# Designing an antibody Fv against a Paramuricea clavata protein

The target is malignant fibrous histiocytoma-amplified sequence 1 homolog isoform X2 from Paramuricea clavata, possibly a single domain of it. The binding site consists mainly of a loop and the helices around it.

Target sequence: MDNHLLKLAQNIPGDWKELAKFLGISDSKIKEIRLNNLTDVVWQAYMMLKHWWTSRHQAAQSWREELRKALCEIDRQDLAQDFTGDVLQTDT

Starting Fv: VH: QVQLQESGPGLVAPSQSLSITCTVSGFSLTSYDVNWVRQPPGKGLEWLGMILSDGLTGYNSALKSRLSISKDNSKSQVFLKMNSLHTDDTARYYCARFLGNPGNYWGQGTTLTVSS VL: DIVLTQSPASLSASVGETVTITCRASGNIGIKLAWYQQKQGKSPQLLVYYASFLADGVPSRFSGSGSGTQYSLKINSLQPEDFGSYYCQHPGSNSITFGGGTKLEIK

In silico complex, binder last:
Amino acid sequence: MDNHLLKLAQNIPGDWKELAKFLGISDSKIKEIRLNNLTDVVWQAYMMLKHWWTSRHQAAQSWREELRKALCEIDRQDLAQDFTGDVLQTDT
Amino acid sequence: QVQLQESGPGLVAPSQSLSITCTVSGFSLTSYDVNWVRQPPGKGLEWLGMILSDGLTGYNSALKSRLSISKDNSKSQVFLKMNSLHTDDTARYYCARFLGNPGNYWGQGTTLTVSS
Amino acid sequence: DIVLTQSPASLSASVGETVTITCRASGNIGIKLAWYQQKQGKSPQLLVYYASFLADGVPSRFSGSGSGTQYSLKINSLQPEDFGSYYCQHPGSNSITFGGGTKLEIK
């Protein structure tokens, strides 16, 4: 999972704050992550994704669907397609 | 295609100021941070500072009092200013985009010689 | 601020040999370490990021390892194009640090 999130982070350096909002991350957490990692925007994105991953609730919606929907909301359908389809592909 | 290109004065007298322009293409300055790095002749790399996509800046603490980084997003240009030049500031100056897909990019660098 | 200490400062080796260059951090930096190659007269080029990930287009004979405070760059089966200088780099919380460099020369 960490490698998947790190690879995604590399593709959203300009988008990660907006993505964070659609993943339900508070503005105060976004600011904290940014200020703690000023020199490395990819690491900012990665820390945001790890925070989302570790704090997400057990919901009926899968983590893939949460992420896919959020990526679509920021007009990153190109990245969203990596999170569609078979659950077996995502759990390995 | 991602490119960065530095342009600067080449030769400057001590106590004067340096102004170097980094012109970028193939990406938006609103999406990526840009860094400045220098390399004195025959020596290693020294990070000078950066400007983030949203305009925040960070500087090498040893040089902070002499450095200013700014940008013009619409012209795709990043500016490095350094005041009170010494001969020790003689170096090749690079702008670079670190980390992100599709990776890491450096300009060719521009040489600054500080000499009377 | 984190200080990166590279060793050795210079290294001579023959084509076909395997070499290892090390980078030690003055404090725990996790996986936040990159490796760069700089050939004579050229700009630096990224080889490895986050300690162990190869940058696009980097041959698999390069590998990075380490975490915490100790990091290594290994080059298997040296090729003529591998000679040059190597630098480690850490993007810290508010500043970026480079190691002092390792010059790899043909024996």

The target's central loop runs from Asn37 through Leu38 and Thr39 to Asp40. Helical Arg34, Leu35 and Asn36 precede it, and helical Val41, Val42 and Trp43 follow. Asn3, Leu6, Gln10 and Pro13 complete the site.

Binder residues carry HC for the heavy chain or LC for the light chain, and numbered residues without a prefix belong to the target. Numbering is sequential along each chain. All structures and outcomes here are computed predictions, not experimental measurements. Each round starts from the incumbent, the best design so far, and is compared with it.

## Around Asp40 and Trp43

Q: Round 1 puts glutamine in place of both HC Asp54 and HC Asn101, and tryptophan in place of LC Tyr50. HC Asp54 forms a salt bridge with Arg34, and HC Asn101 hydrogen-bonds to Gln10 and Asn11. LC Tyr50 lies against Leu6, Val42, Trp43 and Asp40, hydrogen-bonding to the last. Would these replacements strengthen the predicted grip?

A: No, they weaken it greatly, and the starting design stays. No reliable pose emerges. Losing the charge opposite Arg34 or the tyrosine hydroxyl near Asp40 could matter, but the effects cannot be separated.

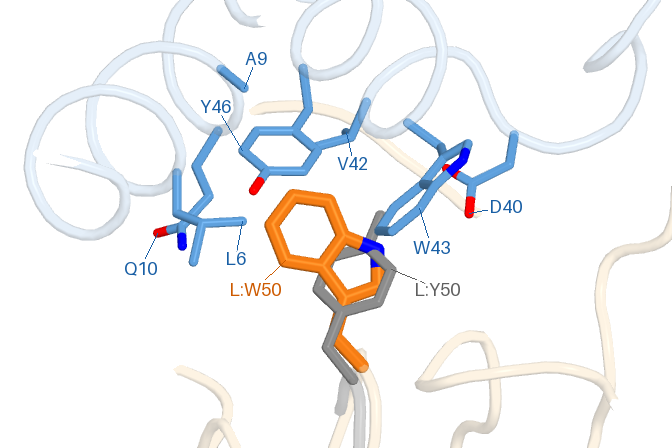
Tryptophan (orange) in place of LC Tyr50 (gray), with target residues in blue, including Leu6, Asp40, Val42 and Trp43. The close-ups each come from a single predicted structure, whose polar contacts are dashed; only those that persist from model to model count as bonds in the text.

Q: Round 2 puts glutamine in place of LC Lys32, which rests against Asp40 and Trp43. Is it true that binding would be unaffected?

A: No, binding is predicted to rise, and this design becomes the incumbent. LC Gln32 keeps the Trp43 contact and hydrogen-bonds to Asp40. Lysine offers a complementary charge but forms no salt bridge in the model, so a shorter side chain with a well-placed amide probably suits this spot better.

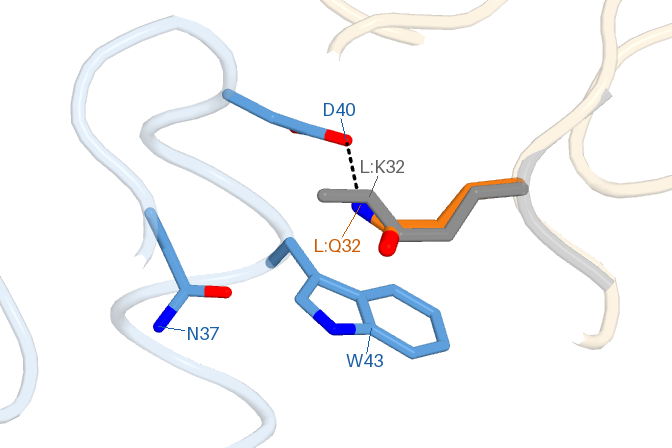
Glutamine in place of LC Lys32, with target Asn37, Asp40 and Trp43.

Q: Round 3 tries asparagine in place of LC Pro91, which sits against Thr39 and Asp40. Does this hurt binding?

A: No, predicted binding is essentially unchanged, and the incumbent stays. The asparagine still touches Asp40 and hydrogen-bonds to the Thr39 backbone, but LC Gln32 loses its bond to Asp40. The gain and loss may cancel.

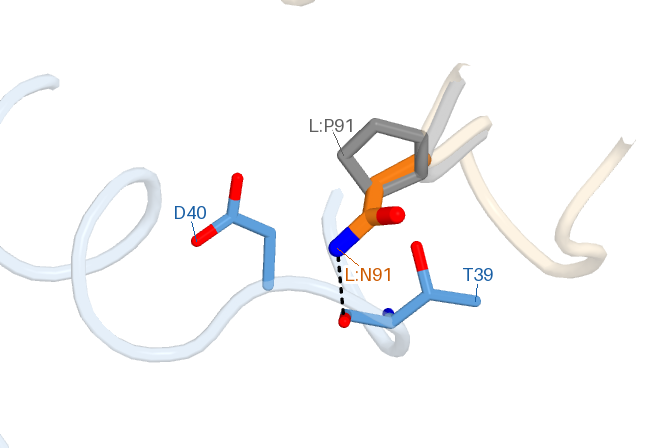
Asparagine in place of LC Pro91, with target Thr39 and Asp40.

Q: Round 4 combines isoleucine in place of LC Gln32, serine in place of LC Gly92 and glutamate in place of LC Ser93. The glutamine engages Asp40 and Trp43, while the other two use their backbones to bond to Thr39 and Leu38, respectively. Is the effect on predicted affinity enhancing, neutral or detrimental?

A: Strongly detrimental, so none is kept. The backbone bonds survive, and LC Glu93 reaches Asn36. LC Ile32 touches Trp43 but cannot hydrogen-bond to Asp40 through its side chain. That loss is a plausible cause, though the other replacements may contribute.

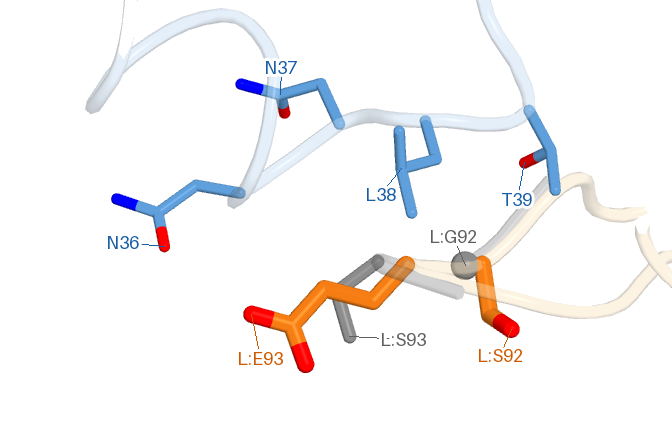
Glutamate in place of LC Ser93 and serine in place of LC Gly92, with target Asn36 through Thr39.

Q: Round 5 puts tyrosine in place of LC Gly30, which has no lasting contact with the target. Is this an upgrade over the incumbent?

A: No, it is predicted to be a sideways move, and glycine stays. The ring only grazes Trp43, probably burying too little surface to matter.

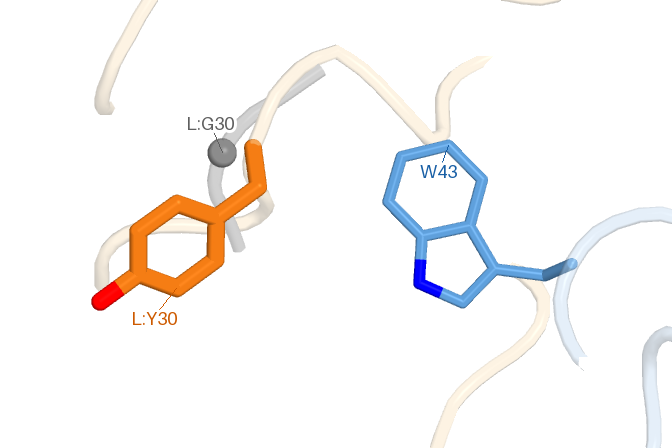
Tyrosine in place of LC Gly30, with target Trp43.

## The central loop and its flanks

Q: Round 6 puts methionine in place of both HC Leu56 and LC Ile96, and isoleucine in place of LC Gly92. HC Leu56 brushes Arg34, LC Ile96 rests on Thr39, and the LC Gly92 backbone bonds to Thr39. Would this set strengthen the grip?

A: No, the predicted grip is far weaker, and the set is dropped. The model gives no dependable pose to inspect. A branched side chain replacing glycine might crowd Thr39, but that is conjecture.

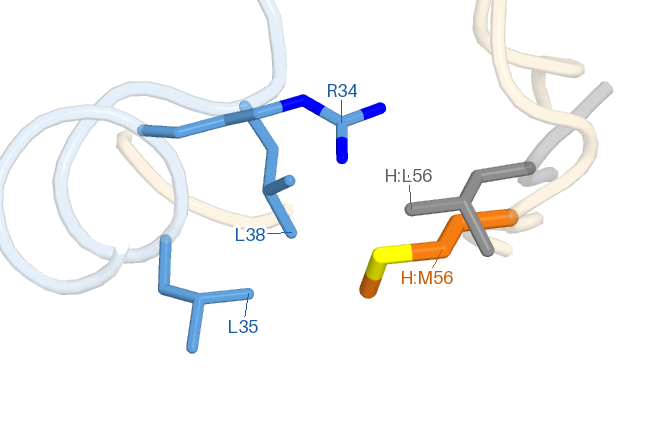
Methionine in place of HC Leu56, with target Arg34, Leu35 and Leu38.

Q: Round 7 tries tryptophan in place of HC Leu99, which lies against Pro13 and Val41. Is it true that binding would be unaffected?

A: No, predicted binding rises, and HC Trp99 joins the incumbent. The tryptophan itself only skims Asp40 and Val42. However, HC Gly100 now forms backbone-to-backbone hydrogen bonds with Val41 and Val42, and HC Asn101 bonds to the Thr39 backbone, while LC Tyr49 eases off Gln10. The bulky ring probably acts indirectly, positioning CDR-H3 at the start of a target helix, where backbone amides often lack partners.

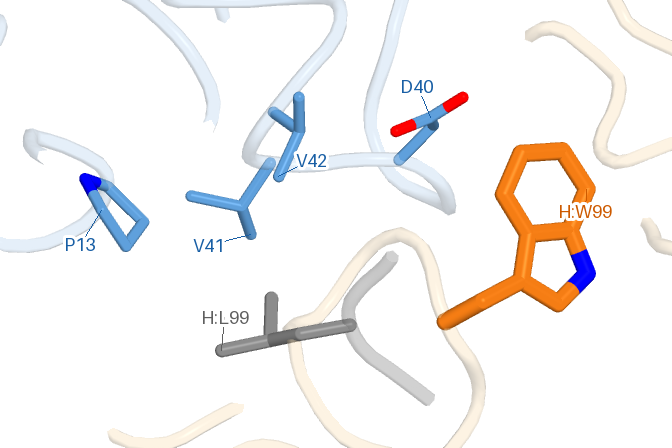
Tryptophan in place of HC Leu99, with target Pro13, Asp40, Val41 and Val42.

Q: Round 8 combines serine in place of HC Asp54, tyrosine in place of HC Pro102 and leucine in place of LC Pro91. The aspartate pairs with Arg34, HC Pro102 touches Pro13, and LC Pro91 meets Thr39 and Asp40. Does this hurt binding?

A: Yes, predicted binding suffers badly, and the incumbent stays. The pose is too uncertain to assign blame. Removing a salt bridge and two loop-stiffening prolines could cost both attraction and shape.

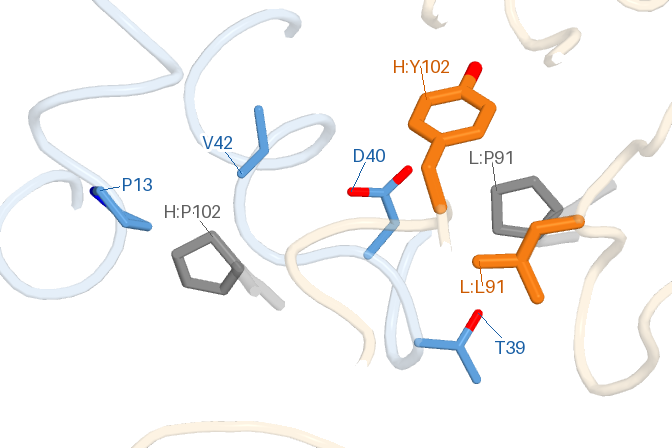
Leucine in place of LC Pro91 and tyrosine in place of HC Pro102, with target Pro13, Thr39, Asp40 and Val42.

Q: Round 9 puts asparagine in place of LC Ser95, which lightly touches Thr39. Is the effect on predicted affinity enhancing, neutral or detrimental?

A: Detrimental, so serine stays. The asparagine's contact with Thr39 is just as faint. LC Pro91 gains a backbone bond to Thr39 while HC Asn101 loses its bond there, an exchange that does not clearly explain the drop.

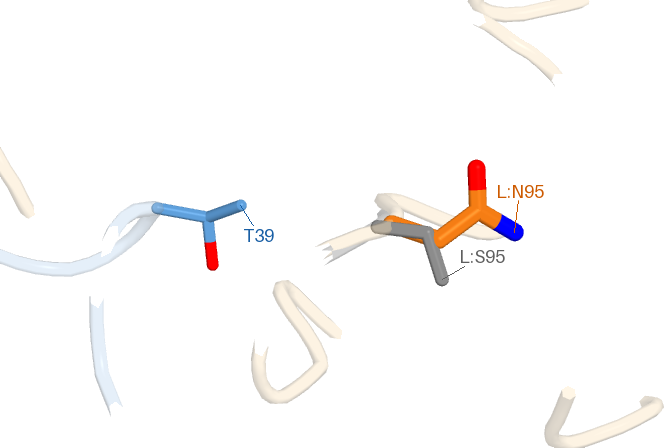
Asparagine in place of LC Ser95, with target Thr39.

Q: Round 10 puts asparagine in place of both HC Asp33 and HC Gly100, and histidine in place of LC Tyr49. HC Asp33 grazes Leu38 and Val41, HC Gly100 bonds to the Val41 and Val42 backbone, and LC Tyr49 brushes Gln10. Is this an upgrade?

A: No, predicted binding is about level, and the incumbent stays. HC Asn100 preserves the backbone bonds and adds hydrogen bonds to Asp40 and the Thr39 backbone. HC Met50 gains contact with Leu38, and HC Asn101 with Val41. The cost of burying polar groups, or the accompanying replacements, may offset these additions.

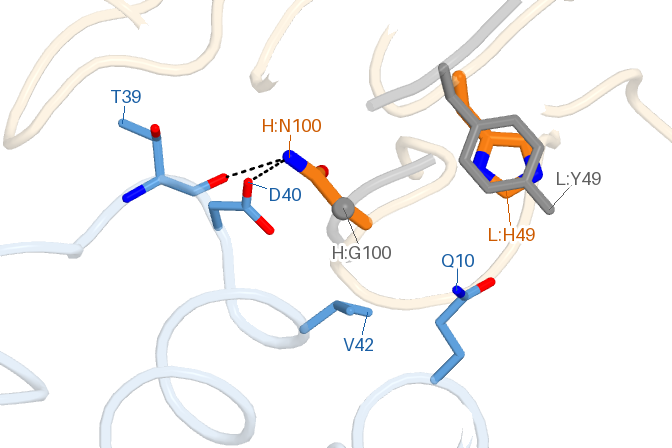
Asparagine in place of HC Gly100 and histidine in place of LC Tyr49, with target Gln10, Thr39, Asp40 and Val42.

Q: Round 11 tries alanine in place of HC Gly100, the backbone partner of Val41 and Val42. Would it strengthen the grip?

A: No, the modelled grip weakens sharply, and glycine stays. Alanine loses those bonds and merely brushes Gln10. HC Trp99 settles onto the valines, while HC Asn101 loses its Thr39 bond and HC Pro102 leaves Pro13. Size alone is an unlikely cause, since the larger asparagine fits in round 10. The loop may need a backbone conformation that glycine and asparagine adopt more readily than alanine.

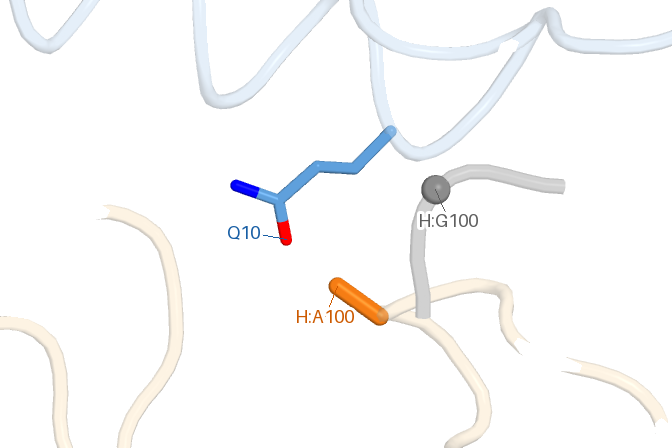
Alanine in place of HC Gly100, with target Gln10 and the old binder overlaid on the new pose.

## The light chain along Asn36 to Trp43

Q: Round 12 puts histidine in place of LC Ser93, whose backbone bonds to that of Leu38. Is it true that binding would be unaffected?

A: Yes, predicted binding is essentially unaffected, and the incumbent stays. Histidine keeps that bond, rests on Asn36 and hydrogen-bonds to its backbone. These extra contacts may be too exposed to water to add much.

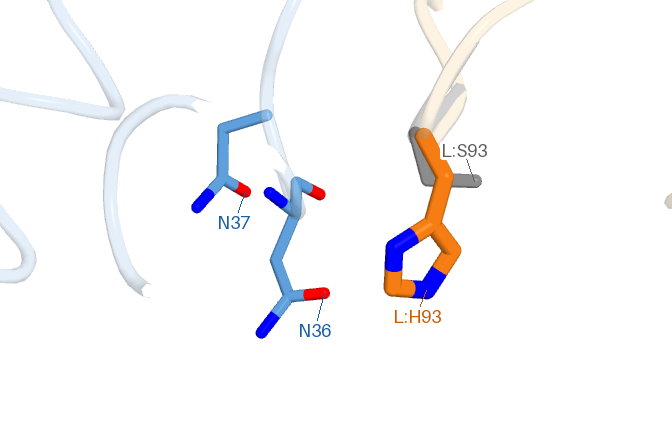
Histidine in place of LC Ser93, with target Asn36 and Asn37.

Q: Round 13 tries alanine in place of LC Gln32, which in this incumbent hydrogen-bonds to Asp40 and Trp43 and lies against the latter. Does this hurt binding?

A: Yes, predicted binding falls steeply, so glutamine stays. Alanine makes no stable contact, and HC Asn101 loses its Thr39 bond, although HC Pro102 gains contact with Val42. Together with round 2, this suggests that the position needs both reach and a suitable polar tip.

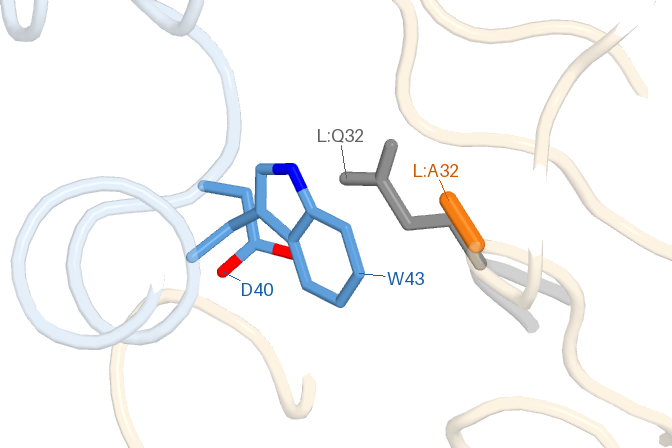
Alanine in place of LC Gln32, with target Asp40 and Trp43.

Q: Round 14 puts proline in place of LC Asn94, which only skims Leu38 and Thr39. Is the effect on predicted affinity enhancing, neutral or detrimental?

A: Severely detrimental, and asparagine stays. Proline grazes Thr39, and neighbouring LC Ser93 trades its backbone-to-backbone bond with Leu38 for a different hydrogen bond. LC Pro91 loses its packing against Asp40, and HC Asn101 its Thr39 bond. Proline's constrained backbone probably distorts CDR-L3, outweighing new contacts elsewhere with Leu38 and Thr39.

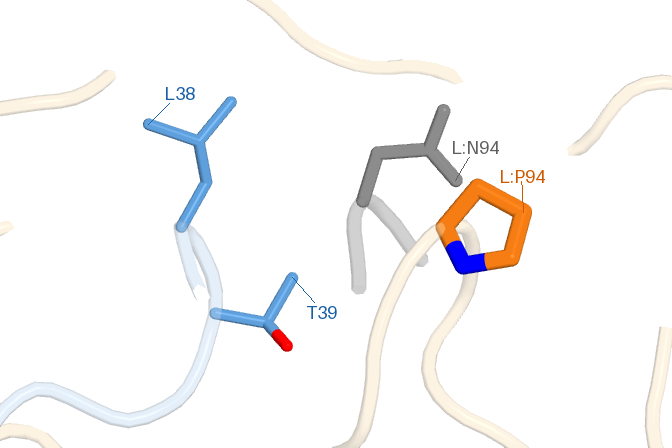
Proline in place of LC Asn94, with target Leu38 and Thr39.

## Around Pro13, Leu38 and the valines

Q: Round 15 puts glutamate in place of HC Trp99, which has only glancing contact with Asp40 and Val42. Is this an upgrade?

A: No, it is a predicted downgrade, and tryptophan stays. Glutamate lies against Pro13 and Val41, as the original leucine does, and the hydrogen bonds gained in round 7 disappear. This supports the idea that tryptophan works by positioning its neighbours.

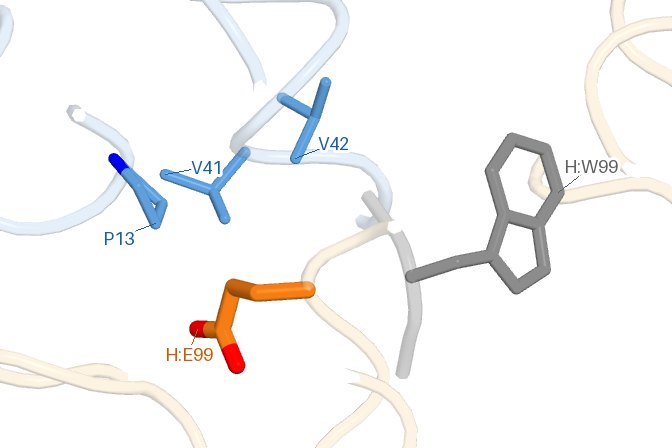
Glutamate in place of HC Trp99, with target Pro13, Val41 and Val42 and the old binder overlaid on the new pose.

Q: Round 16 puts leucine in place of HC Gly58, and asparagine in place of both LC Pro91 and LC Ser93. The glycine has no persistent contact, the proline meets Thr39 and Asp40, and the serine bonds to the Leu38 backbone. Would this set strengthen the grip?

A: Yes, it strengthens predicted binding, and all three enter the incumbent. HC Leu58 and HC Leu52 now pack against Leu38. LC Asn91 hydrogen-bonds to Asp40 and, through its backbone, to Thr39. LC Asn93 has no steady partner, but LC Asn94 reaches the Leu35 backbone, while HC Asn101 and LC Gly92 lose their Thr39 bonds. Burying hydrophobic Leu38 is a plausible benefit, but no single replacement can take the credit: LC Asn91 alone is neutral in round 3, on an earlier incumbent.

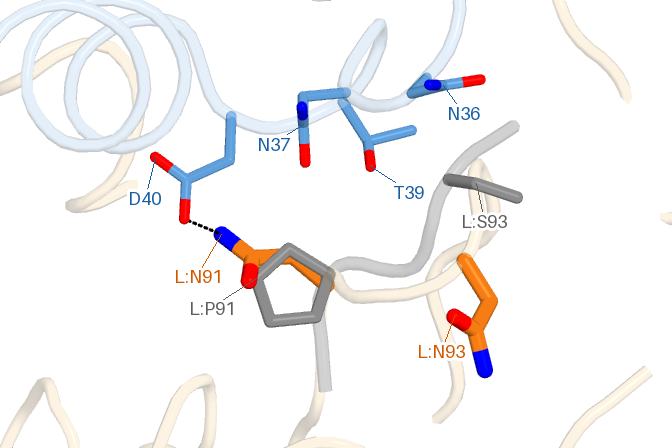
Asparagine in place of both LC Pro91 and LC Ser93, with target Asn36, Asn37, Thr39 and Asp40.

Q: Round 17 tries phenylalanine in place of HC Asn101, which now only brushes Pro13 and Val41. Is it true that binding would be unaffected?

A: No, binding is expected to drop, and asparagine stays. The ring scarcely reaches Val42, HC Gly100 loses its backbone bonds to the valines, and HC Pro102 leaves Pro13. Although HC Trp99 gains contact with Pro13 and LC Tyr49 with Gln10, phenylalanine seems to push CDR-H3 out of alignment.

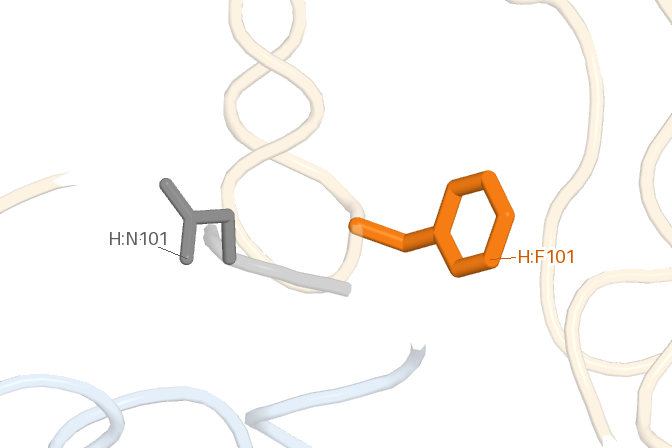
Phenylalanine in place of HC Asn101, with the old binder overlaid on the new pose and no target residue near enough to draw.

## The whole interface

The best design comes from round 16. It carries HC Leu58, HC Trp99, LC Gln32, LC Asn91 and LC Asn93, and is predicted to bind far better than the start, with a confidently modelled interface.

Final Fv: VH: QVQLQESGPGLVAPSQSLSITCTVSGFSLTSYDVNWVRQPPGKGLEWLGMILSDGLTLYNSALKSRLSISKDNSKSQVFLKMNSLHTDDTARYYCARFWGNPGNYWGQGTTLTVSS VL: DIVLTQSPASLSASVGETVTITCRASGNIGIQLAWYQQKQGKSPQLLVYYASFLADGVPSRFSGSGSGTQYSLKINSLQPEDFGSYYCQHNGNNSITFGGGTKLEIK

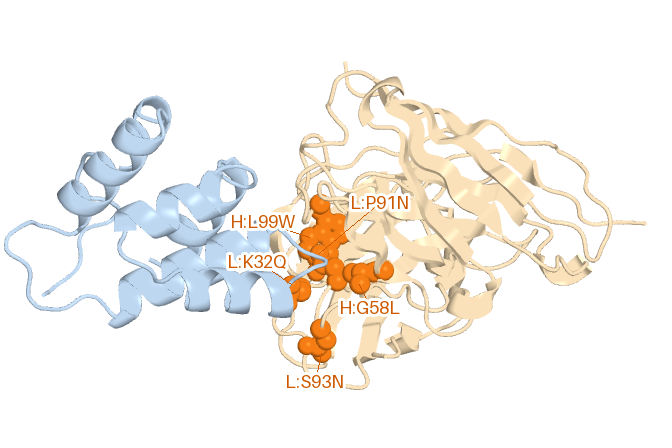
The final complex, with the target pale blue, the binder pale orange and side chains that differ from the start as orange spheres.

The predictions favor neutral hydrogen-bonding side chains around Asp40, supplied by LC Gln32, LC Tyr50 and LC Asn91, with the clearest evidence for the glutamine. They also favor bulky HC Trp99 beside flexible HC Gly100, whose backbone meets Val41 and Val42.

Nonpolar and aromatic side chains cover much of the remaining site, although none of the following is tested alone. HC Leu52, HC Leu56 and HC Leu58 surround Leu38, while HC Met50 and LC Ile96 meet Thr39. LC Ile31, LC Tyr50 and LC Phe53 cover the patch formed by Trp43 and Leu6, and HC Pro102 rests on Pro13 and Val42. Among the polar contacts, acidic HC Asp54 pairs with Arg34, and LC Asn94 bonds to the backbone of Leu35, Asn37 and Leu38.

The predictions disfavor alanine in place of LC Gln32 or HC Gly100 and proline in place of LC Asn94. Less severely, they disfavor glutamate in place of HC Trp99, phenylalanine in place of HC Asn101 and asparagine in place of LC Ser95. Extra contacts at the rim bring little. Overall, they favor preserving the loop shapes that let backbone meet backbone, even where the residues responsible hardly touch the target.